# Shaping a two-helix binder to archease

The binder in this study covers a varied stretch of the surface of an archease from the DPANN group of archaea. Its two helices lie across a target helix bearing acidic side chains and reach the strands and loops on either side.

Target sequence: MEIMEPNSAIPKFKYLDHTSEAKFQANGATMEEAFAHSVLAMFNMLTDIKKVKPVLRKEIEIKAPKLDTLLFDFLDQFVVLLDTDGFIANQVDSLKITKKFEMYTLKAIVRGDSYKDYDVHGSLKAITYNDMVIKQQKNGTWIVQVVVDI

Starting binder: MTIKEKIIPIIREIKATVVKLIDEASEVAEKSGSEEEKEAAKEAIKTYGDIDYELNKLIEELRR

A model of the two together, with the target as the first chain:
Amino acid sequence: MEIMEPNSAIPKFKYLDHTSEAKFQANGATMEEAFAHSVLAMFNMLTDIKKVKPVLRKEIEIKAPKLDTLLFDFLDQFVVLLDTDGFIANQVDSLKITKKFEMYTLKAIVRGDSYKDYDVHGSLKAITYNDMVIKQQKNGTWIVQVVVDI
Amino acid sequence: MTIKEKIIPIIREIKATVVKLIDEASEVAEKSGSEEEKEAAKEAIKTYGDIDYELNKLIEELRR
Repeated sequence: MEIMEPNSAIPKFKYLDHTSEAKFQANGATMEEAFAHSVLAMFNMLTDIKKVKPVLRKEIEIKAPKLDTLLFDFLDQFVVLLDTDGFIANQVDSLKITKKFEMYTLKAIVRGDSYKDYDVHGSLKAITYNDMVIKQQKNGTWIVQVVVDI
Repeated sequence: MTIKEKIIPIIREIKATVVKLIDEASEVAEKSGSEEEKEAAKEAIKTYGDIDYELNKLIEELRR
């Protein structure tokens, strides 16, 4: 299943086949947008996020010296929020990545809802570094690829 | 609660401390007037970053 924006020739993300793991690629015009779309791809595995009401707000800040660790920690925060709060993200209001000296800082505002009122299926156990990709393509757009354990 | 479920939060606490050390070293590297101090801070950042990466690998392994 593929989610397309009306004004884009590039899908926000796509699913790749795997047995006890899931692999997705997220696309964006910027690295920040690709990071944001990766959150959507991850939660869309569990439920139809188009049906989720964006009534809860979460502020997220992650610091890391490397981009792969930044992405890992960012997505892992949602594994934690799902486990502790039952939080399902369906919208990213803002996401900003800055680098100061040798440190990346990611700040995001994310919206979603509690899982209780939605048809939630499957599981999300862990983020992995397996086959992780963060790269800018020749046309200037960005790809983020992540494998998660389910 | 399994042993894994007890240990993962502890690892996350260690990661928070490691990230704080990196942040402090980054400030030293930015503000220092000494090239020796700046170079030592950069080396520390790299070492702490490698540790942070390995702690994530450990979380990944424990959750399998």

All structures and outcomes here come from a structural model, so they are plausible but untested by experiment. Each round makes one swap in the binder and is compared with the best design so far.

## The acidic helix and its neighbouring loops

Round 1. The binder's Lys15 forms a salt bridge with the target's Asp73. What follows from changing Lys15 to Arg?

Prediction: Modelled affinity falls, and Lys15 stays. The model can no longer place the binder with confidence. Arginine keeps the charge, so its bulkier tip may be the difficulty, though there are no reliable contacts to check.

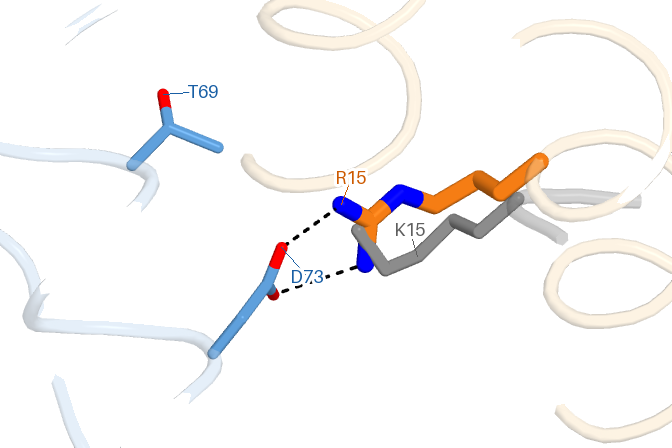
Lys15 to Arg beside the target's Thr69 and Asp73, with the old side chain gray, the new one orange and target residues blue. In every panel, a dashed line is a polar contact in that particular model; the text follows the consensus of the predictions, so the two can differ.

Round 2. Ile45, on the binder's second helix, rests against the target's Phe101 and Glu102. How does Ile45 to Thr fare?

Prediction: Predicted affinity rises, and Thr45 is carried forward. It touches the target's Pro65, Glu102 and Met103, while the binder's Glu30 gains contact with Phe101 and its Tyr48 with Pro65. A smaller, more polar side chain probably lets this region settle differently.

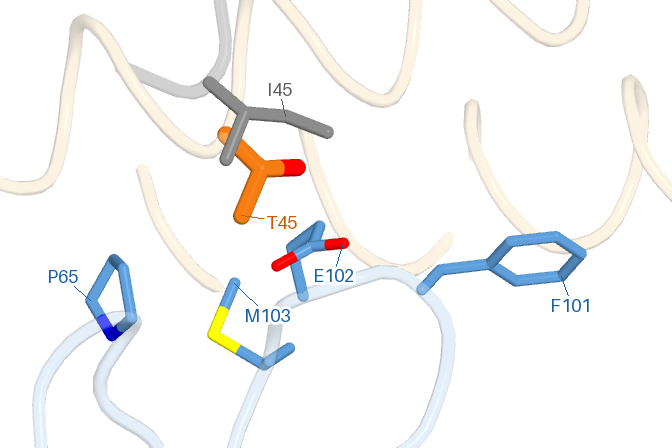
Ile45 to Thr among the target's Pro65, Phe101, Glu102 and Met103.

Round 3. The binder's Glu60 lies against the target's Thr128. What does Glu60 to Tyr do?

Prediction: Computed affinity is about the same, so Glu60 remains. The ring keeps that contact and reaches the target's Ala126 and Asp149, but covering more surface brings no evident gain.

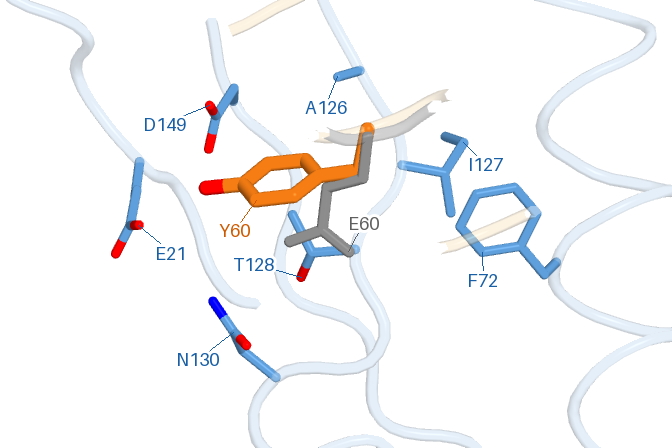
Glu60 to Tyr near the target's Ala126, Thr128 and Asp149.

Round 4. Glu30, on the binder's first helix, leans on the target's Phe101. What happens when the charge is reversed, Glu30 to Lys?

Prediction: Predicted affinity falls sharply, and the swap is dropped. Lysine finds no lasting partner, and the binder's Thr45 loses the target's Pro65. Repulsion from the target's nearby Lys100 may contribute.

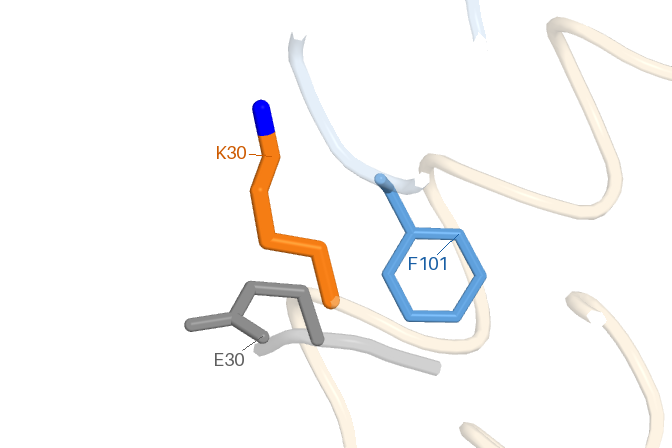
Glu30 to Lys beside the target's Phe101.

Round 5. The binder's Ser26 also touches the target's Phe101. What comes of Ser26 to Gln?

Prediction: Expected affinity holds level, and serine stays. Glutamine keeps the contact and adds a hydrogen bond to that residue's backbone. The bond may only repay the cost of fixing a longer, flexible side chain in place.

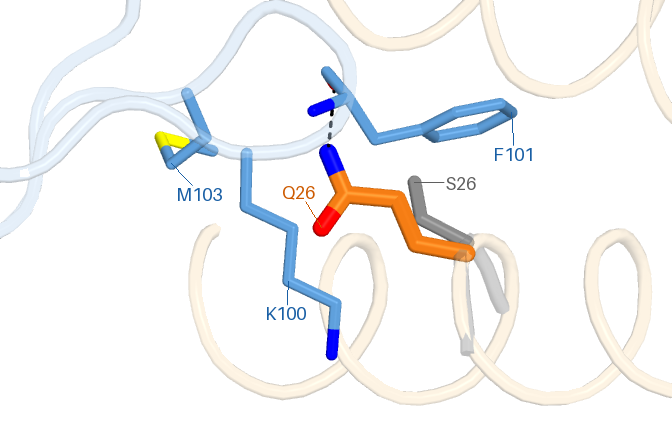
Ser26 to Gln near the target's Lys100, Phe101 and Met103.

Round 6. The binder's Lys15 still pairs with the target's Asp73. What is the effect of Lys15 to Gln?

Prediction: There is little change in predicted affinity, and lysine is retained. Glutamine makes no persistent contact, but the binder's Arg12 picks up Asp73, which may compensate. This suggests that position 15 can spare its charge more easily than it can accommodate arginine.

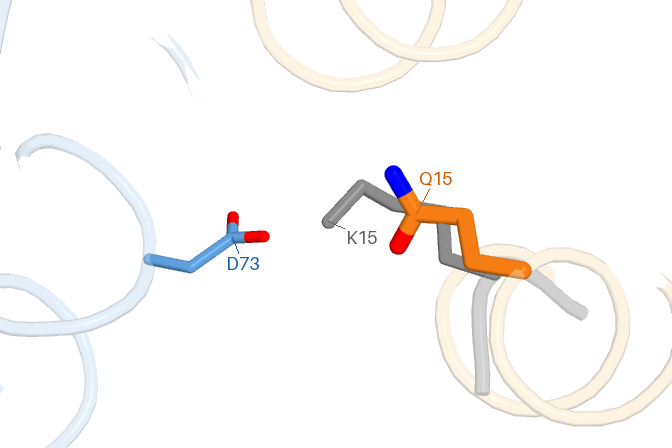
Lys15 to Gln beside the target's Asp73.

## Around the target's Pro65 and Phe101

Round 7. The binder's Thr45 meets the target's Pro65, Glu102 and Met103. How does Thr45 to Val compare?

Prediction: Modelled affinity falls, so threonine stays. Of those partners valine keeps only Glu102, and the binder's Tyr48 also leaves Pro65. Valine is nearly threonine's shape, and both it and isoleucine do less well, so the hydroxyl probably matters beyond size alone.

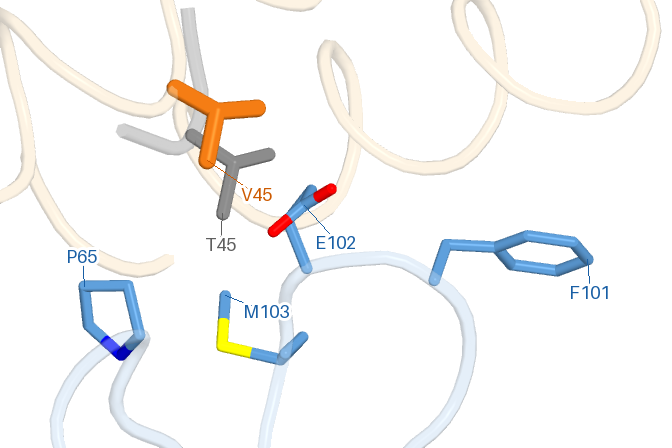
Thr45 to Val among the target's Pro65, Phe101, Glu102 and Met103.

Round 8. Ile22, on the binder's first helix, sits against the target's Met103. Where does Ile22 to Thr lead?

Prediction: The swap lowers predicted affinity and is set aside. Threonine still reaches Met103, but the binder's Glu30 and Tyr48 lose their contacts with the target's Phe101 and Pro65. Isoleucine's larger nonpolar surface likely suits methionine better and steadies the surrounding packing.

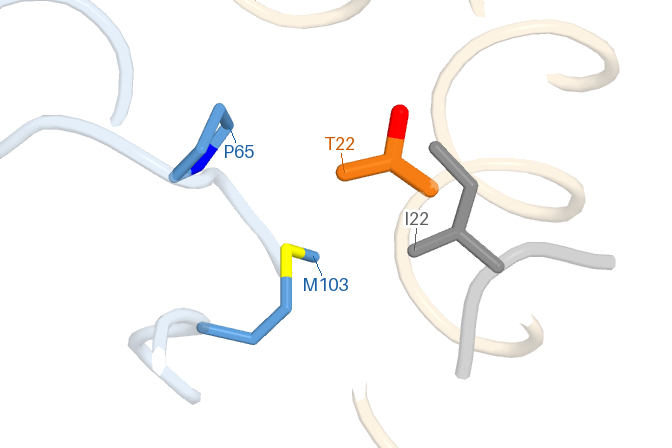
Ile22 to Thr near the target's Pro65 and Met103.

Round 9. With the binder's Ser26 still against the target's Phe101, what does Ser26 to Leu bring?

Prediction: Computed affinity falls, and serine remains. Leucine touches the same ring, so the contacts leave the loss unexplained. Since glutamine is tolerated, the position may prefer a polar or unbranched side chain.

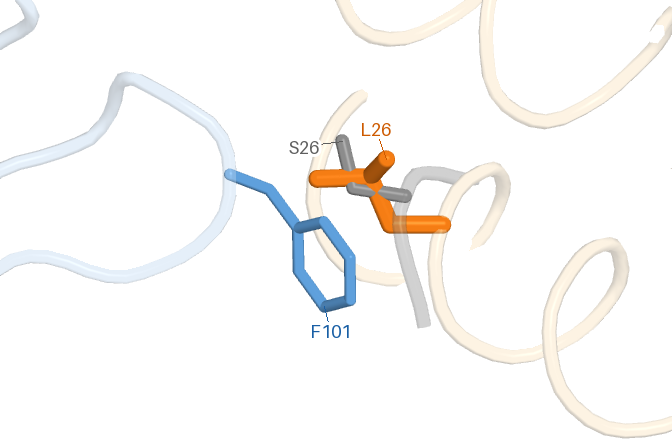
Ser26 to Leu beside the target's Phe101.

## Along the acidic helix

Round 10. The binder's Arg12 forms a salt bridge with the target's Asp76 and touches its Val80. What results from Arg12 to Lys?

Prediction: Predicted affinity rises, and Lys12 joins the best design so far. Lysine keeps the bridge but leaves Val80. The binder's Arg63 gives up the target's Asp83 and the backbone of Lys125, engaging Asp76 and Val79 instead. The slimmer lysine may make room for this arrangement.

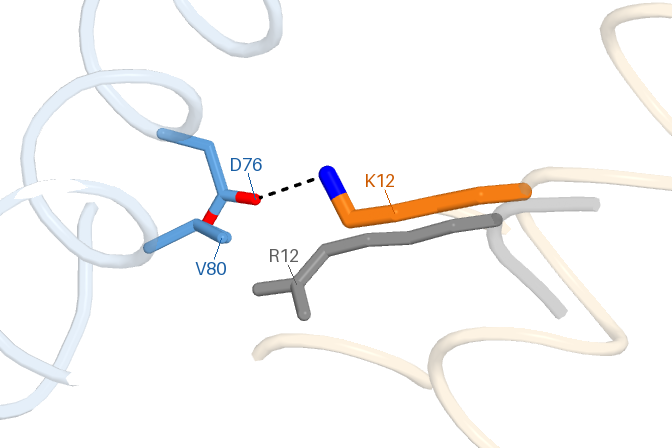
Arg12 to Lys near the target's Asp76 and Val80.

Round 11. The binder's Asn56 nestles against the target's Phe72 and Tyr129 and hydrogen bonds to Asp73 and Tyr129. How does Asn56 to His turn out?

Prediction: Expected affinity falls steeply, and asparagine stays. No dependable binding position emerges. A rigid ring probably cannot reproduce the small amide's hydrogen bonds in the space beside the aromatic side chains.

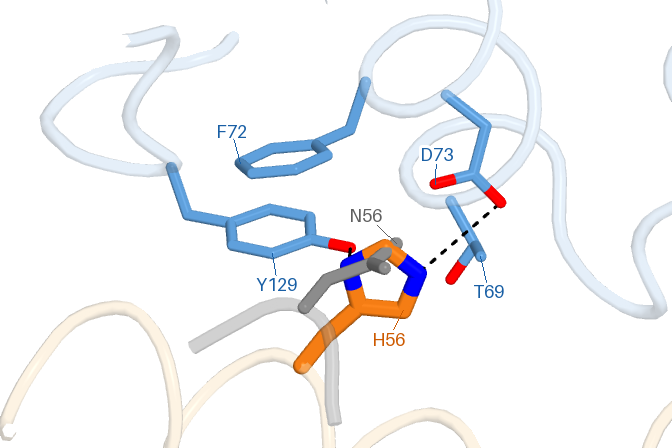
Asn56 to His among the target's Thr69, Phe72, Asp73 and Tyr129.

## From the target's Lys63 to Tyr129

Round 12. The binder's Tyr48 lies against the target's Pro65. What follows from Tyr48 to Leu?

Prediction: A large fall in predicted affinity leaves tyrosine in place. Leucine makes no stable contact with the target, and the binder's Thr45 loses Pro65 too. Aromatic rings often pair well with proline, and leucine likely lacks the reach and flat face to substitute.

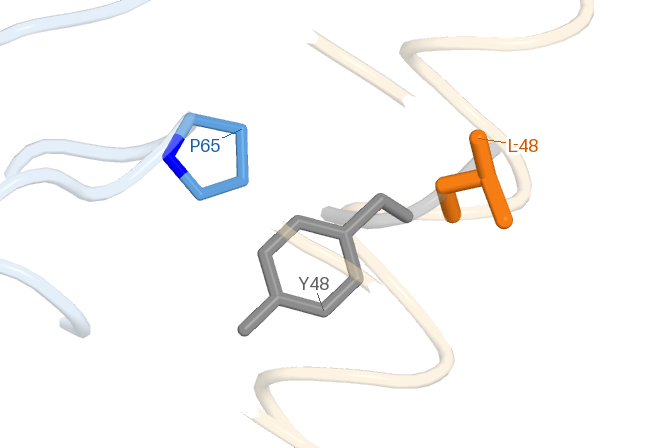
Tyr48 to Leu beside the target's Pro65.

Round 13. The binder's Asp23 touches the target's Lys63 and forms a salt bridge with it. What does Asp23 to Glu change?

Prediction: Modelled affinity rises, and Glu23 is carried forward. The pairing persists, and the binder's Glu27 gains the target's Phe101 as its Lys38 and Lys42 leave that ring. The binder's Glu30 also loses a bridge to the target's Lys100. Glutamate's extra reach and greater ease in a helix may account for the net gain.

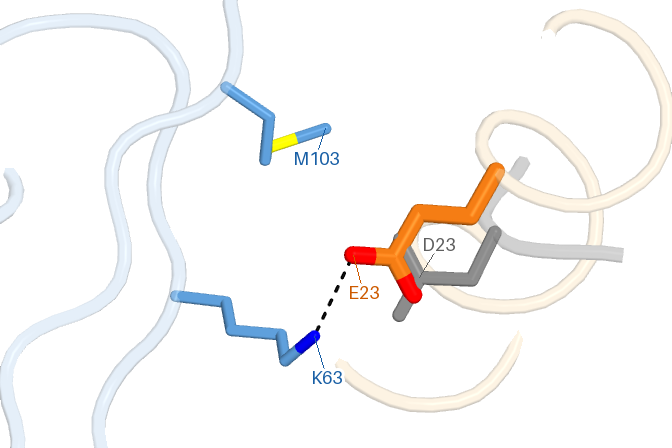
Asp23 to Glu near the target's Lys63 and Met103.

Round 14. The binder's Tyr53 spans the target's Thr69 and Tyr129. How does Tyr53 to Leu perform?

Prediction: Predicted affinity falls a long way, so tyrosine stays. Leucine holds only Tyr129, and farther off, the binder's Glu27 and Glu30 slip from the target's Phe101. The long ring seems needed to join both surfaces and keep the binder aligned.

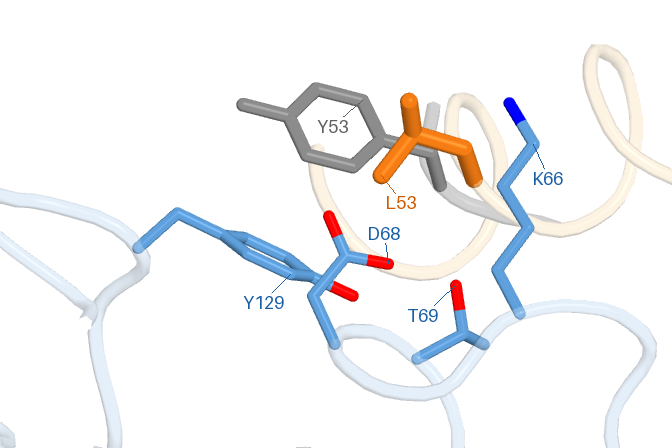
Tyr53 to Leu near the target's Asp68, Thr69 and Tyr129.

Round 15. The binder's Val19 fits against the target's Lys63 and Met103. What is the effect of Val19 to Ile?

Prediction: The swap brings a steep fall in computed affinity and is discarded. Isoleucine has the same partners, but the binder's Glu23 loses its close packing with Lys63, and its Glu27 and Glu30 leave the target's Phe101. An extra carbon in a snug spot probably shifts the first helix.

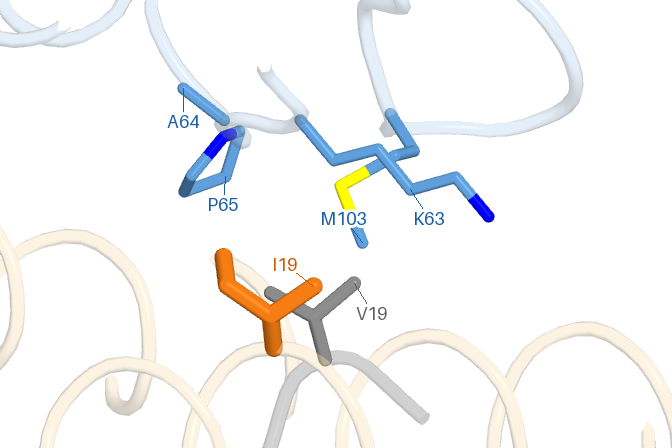
Val19 to Ile among the target's Lys63, Ala64, Pro65 and Met103.

Round 16. The binder's Asp52 touches and hydrogen bonds to the target's Thr69, while lying close to the like charge of its Asp73. What happens with Asp52 to His?

Prediction: Predicted affinity falls greatly, and aspartate remains. Histidine leaves Thr69 for the target's Ala64 and Pro65, and the binder's Glu27 and Glu30 again lose the target's Phe101. The lost hydrogen bond and added bulk likely outweigh any relief from repulsion.

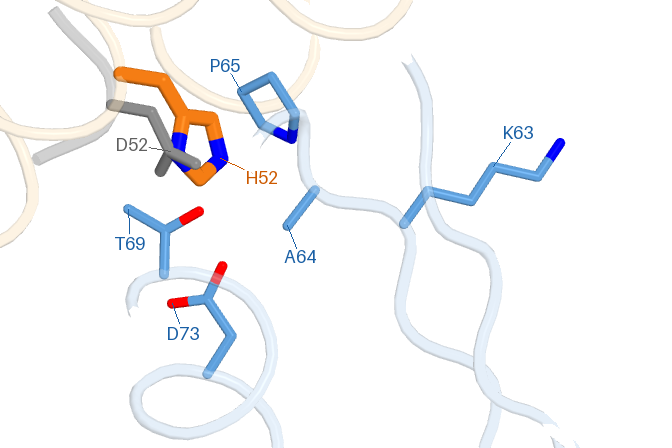
Asp52 to His near the target's Ala64, Pro65, Thr69 and Asp73.

## The resulting design

The best design overall carries Ile45 to Thr, Arg12 to Lys and Asp23 to Glu. Its predicted affinity is far above that of the start, and its interface is modelled with confidence.

Final binder: MTIKEKIIPIIKEIKATVVKLIEEASEVAEKSGSEEEKEAAKEATKTYGDIDYELNKLIEELRR

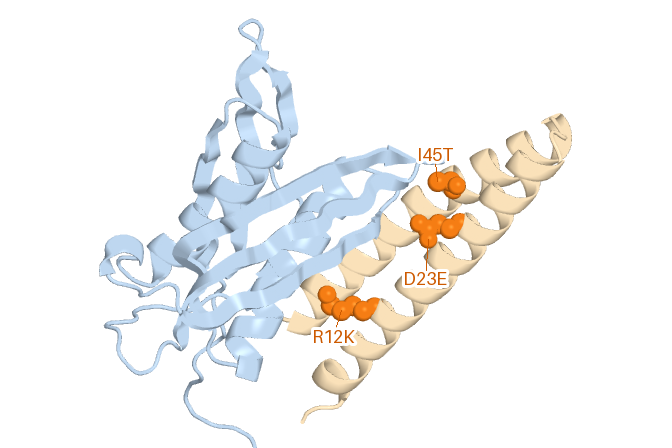
The whole final complex, with the target pale blue, the binder pale orange and the side chains that differ from the start as orange spheres.

## What this target wants

On the binder's second helix, the predictions favor small polar side chains alongside aromatic ones. Asn56 hydrogen bonds to the target's Asp73 and Tyr129, and Asp52 to its Thr69. The binder's Tyr53 spans the target's Thr69 and Tyr129, while its Tyr48 and Thr45 meet the target's Pro65.

On the first helix, they favor nonpolar residues of the right size, Val19 and Ile22, near the target's Met103. Lys12 suits the target's Asp76, Glu23 its Lys63, and Glu30 the edge of its Phe101. Positions 15 and 26 tolerate glutamine and position 60 tolerates tyrosine, all without predicted gain.

The predictions argue against arginine at binder positions 12 and 15, lysine at 30, extra bulk at 19 and threonine at 22. They also disfavor leucine at 26, 48 or 53, purely nonpolar residues at 45, and histidine at 52 or 56. Even a conservative swap deserves a look at the whole interface, because its effects often appear at other residues.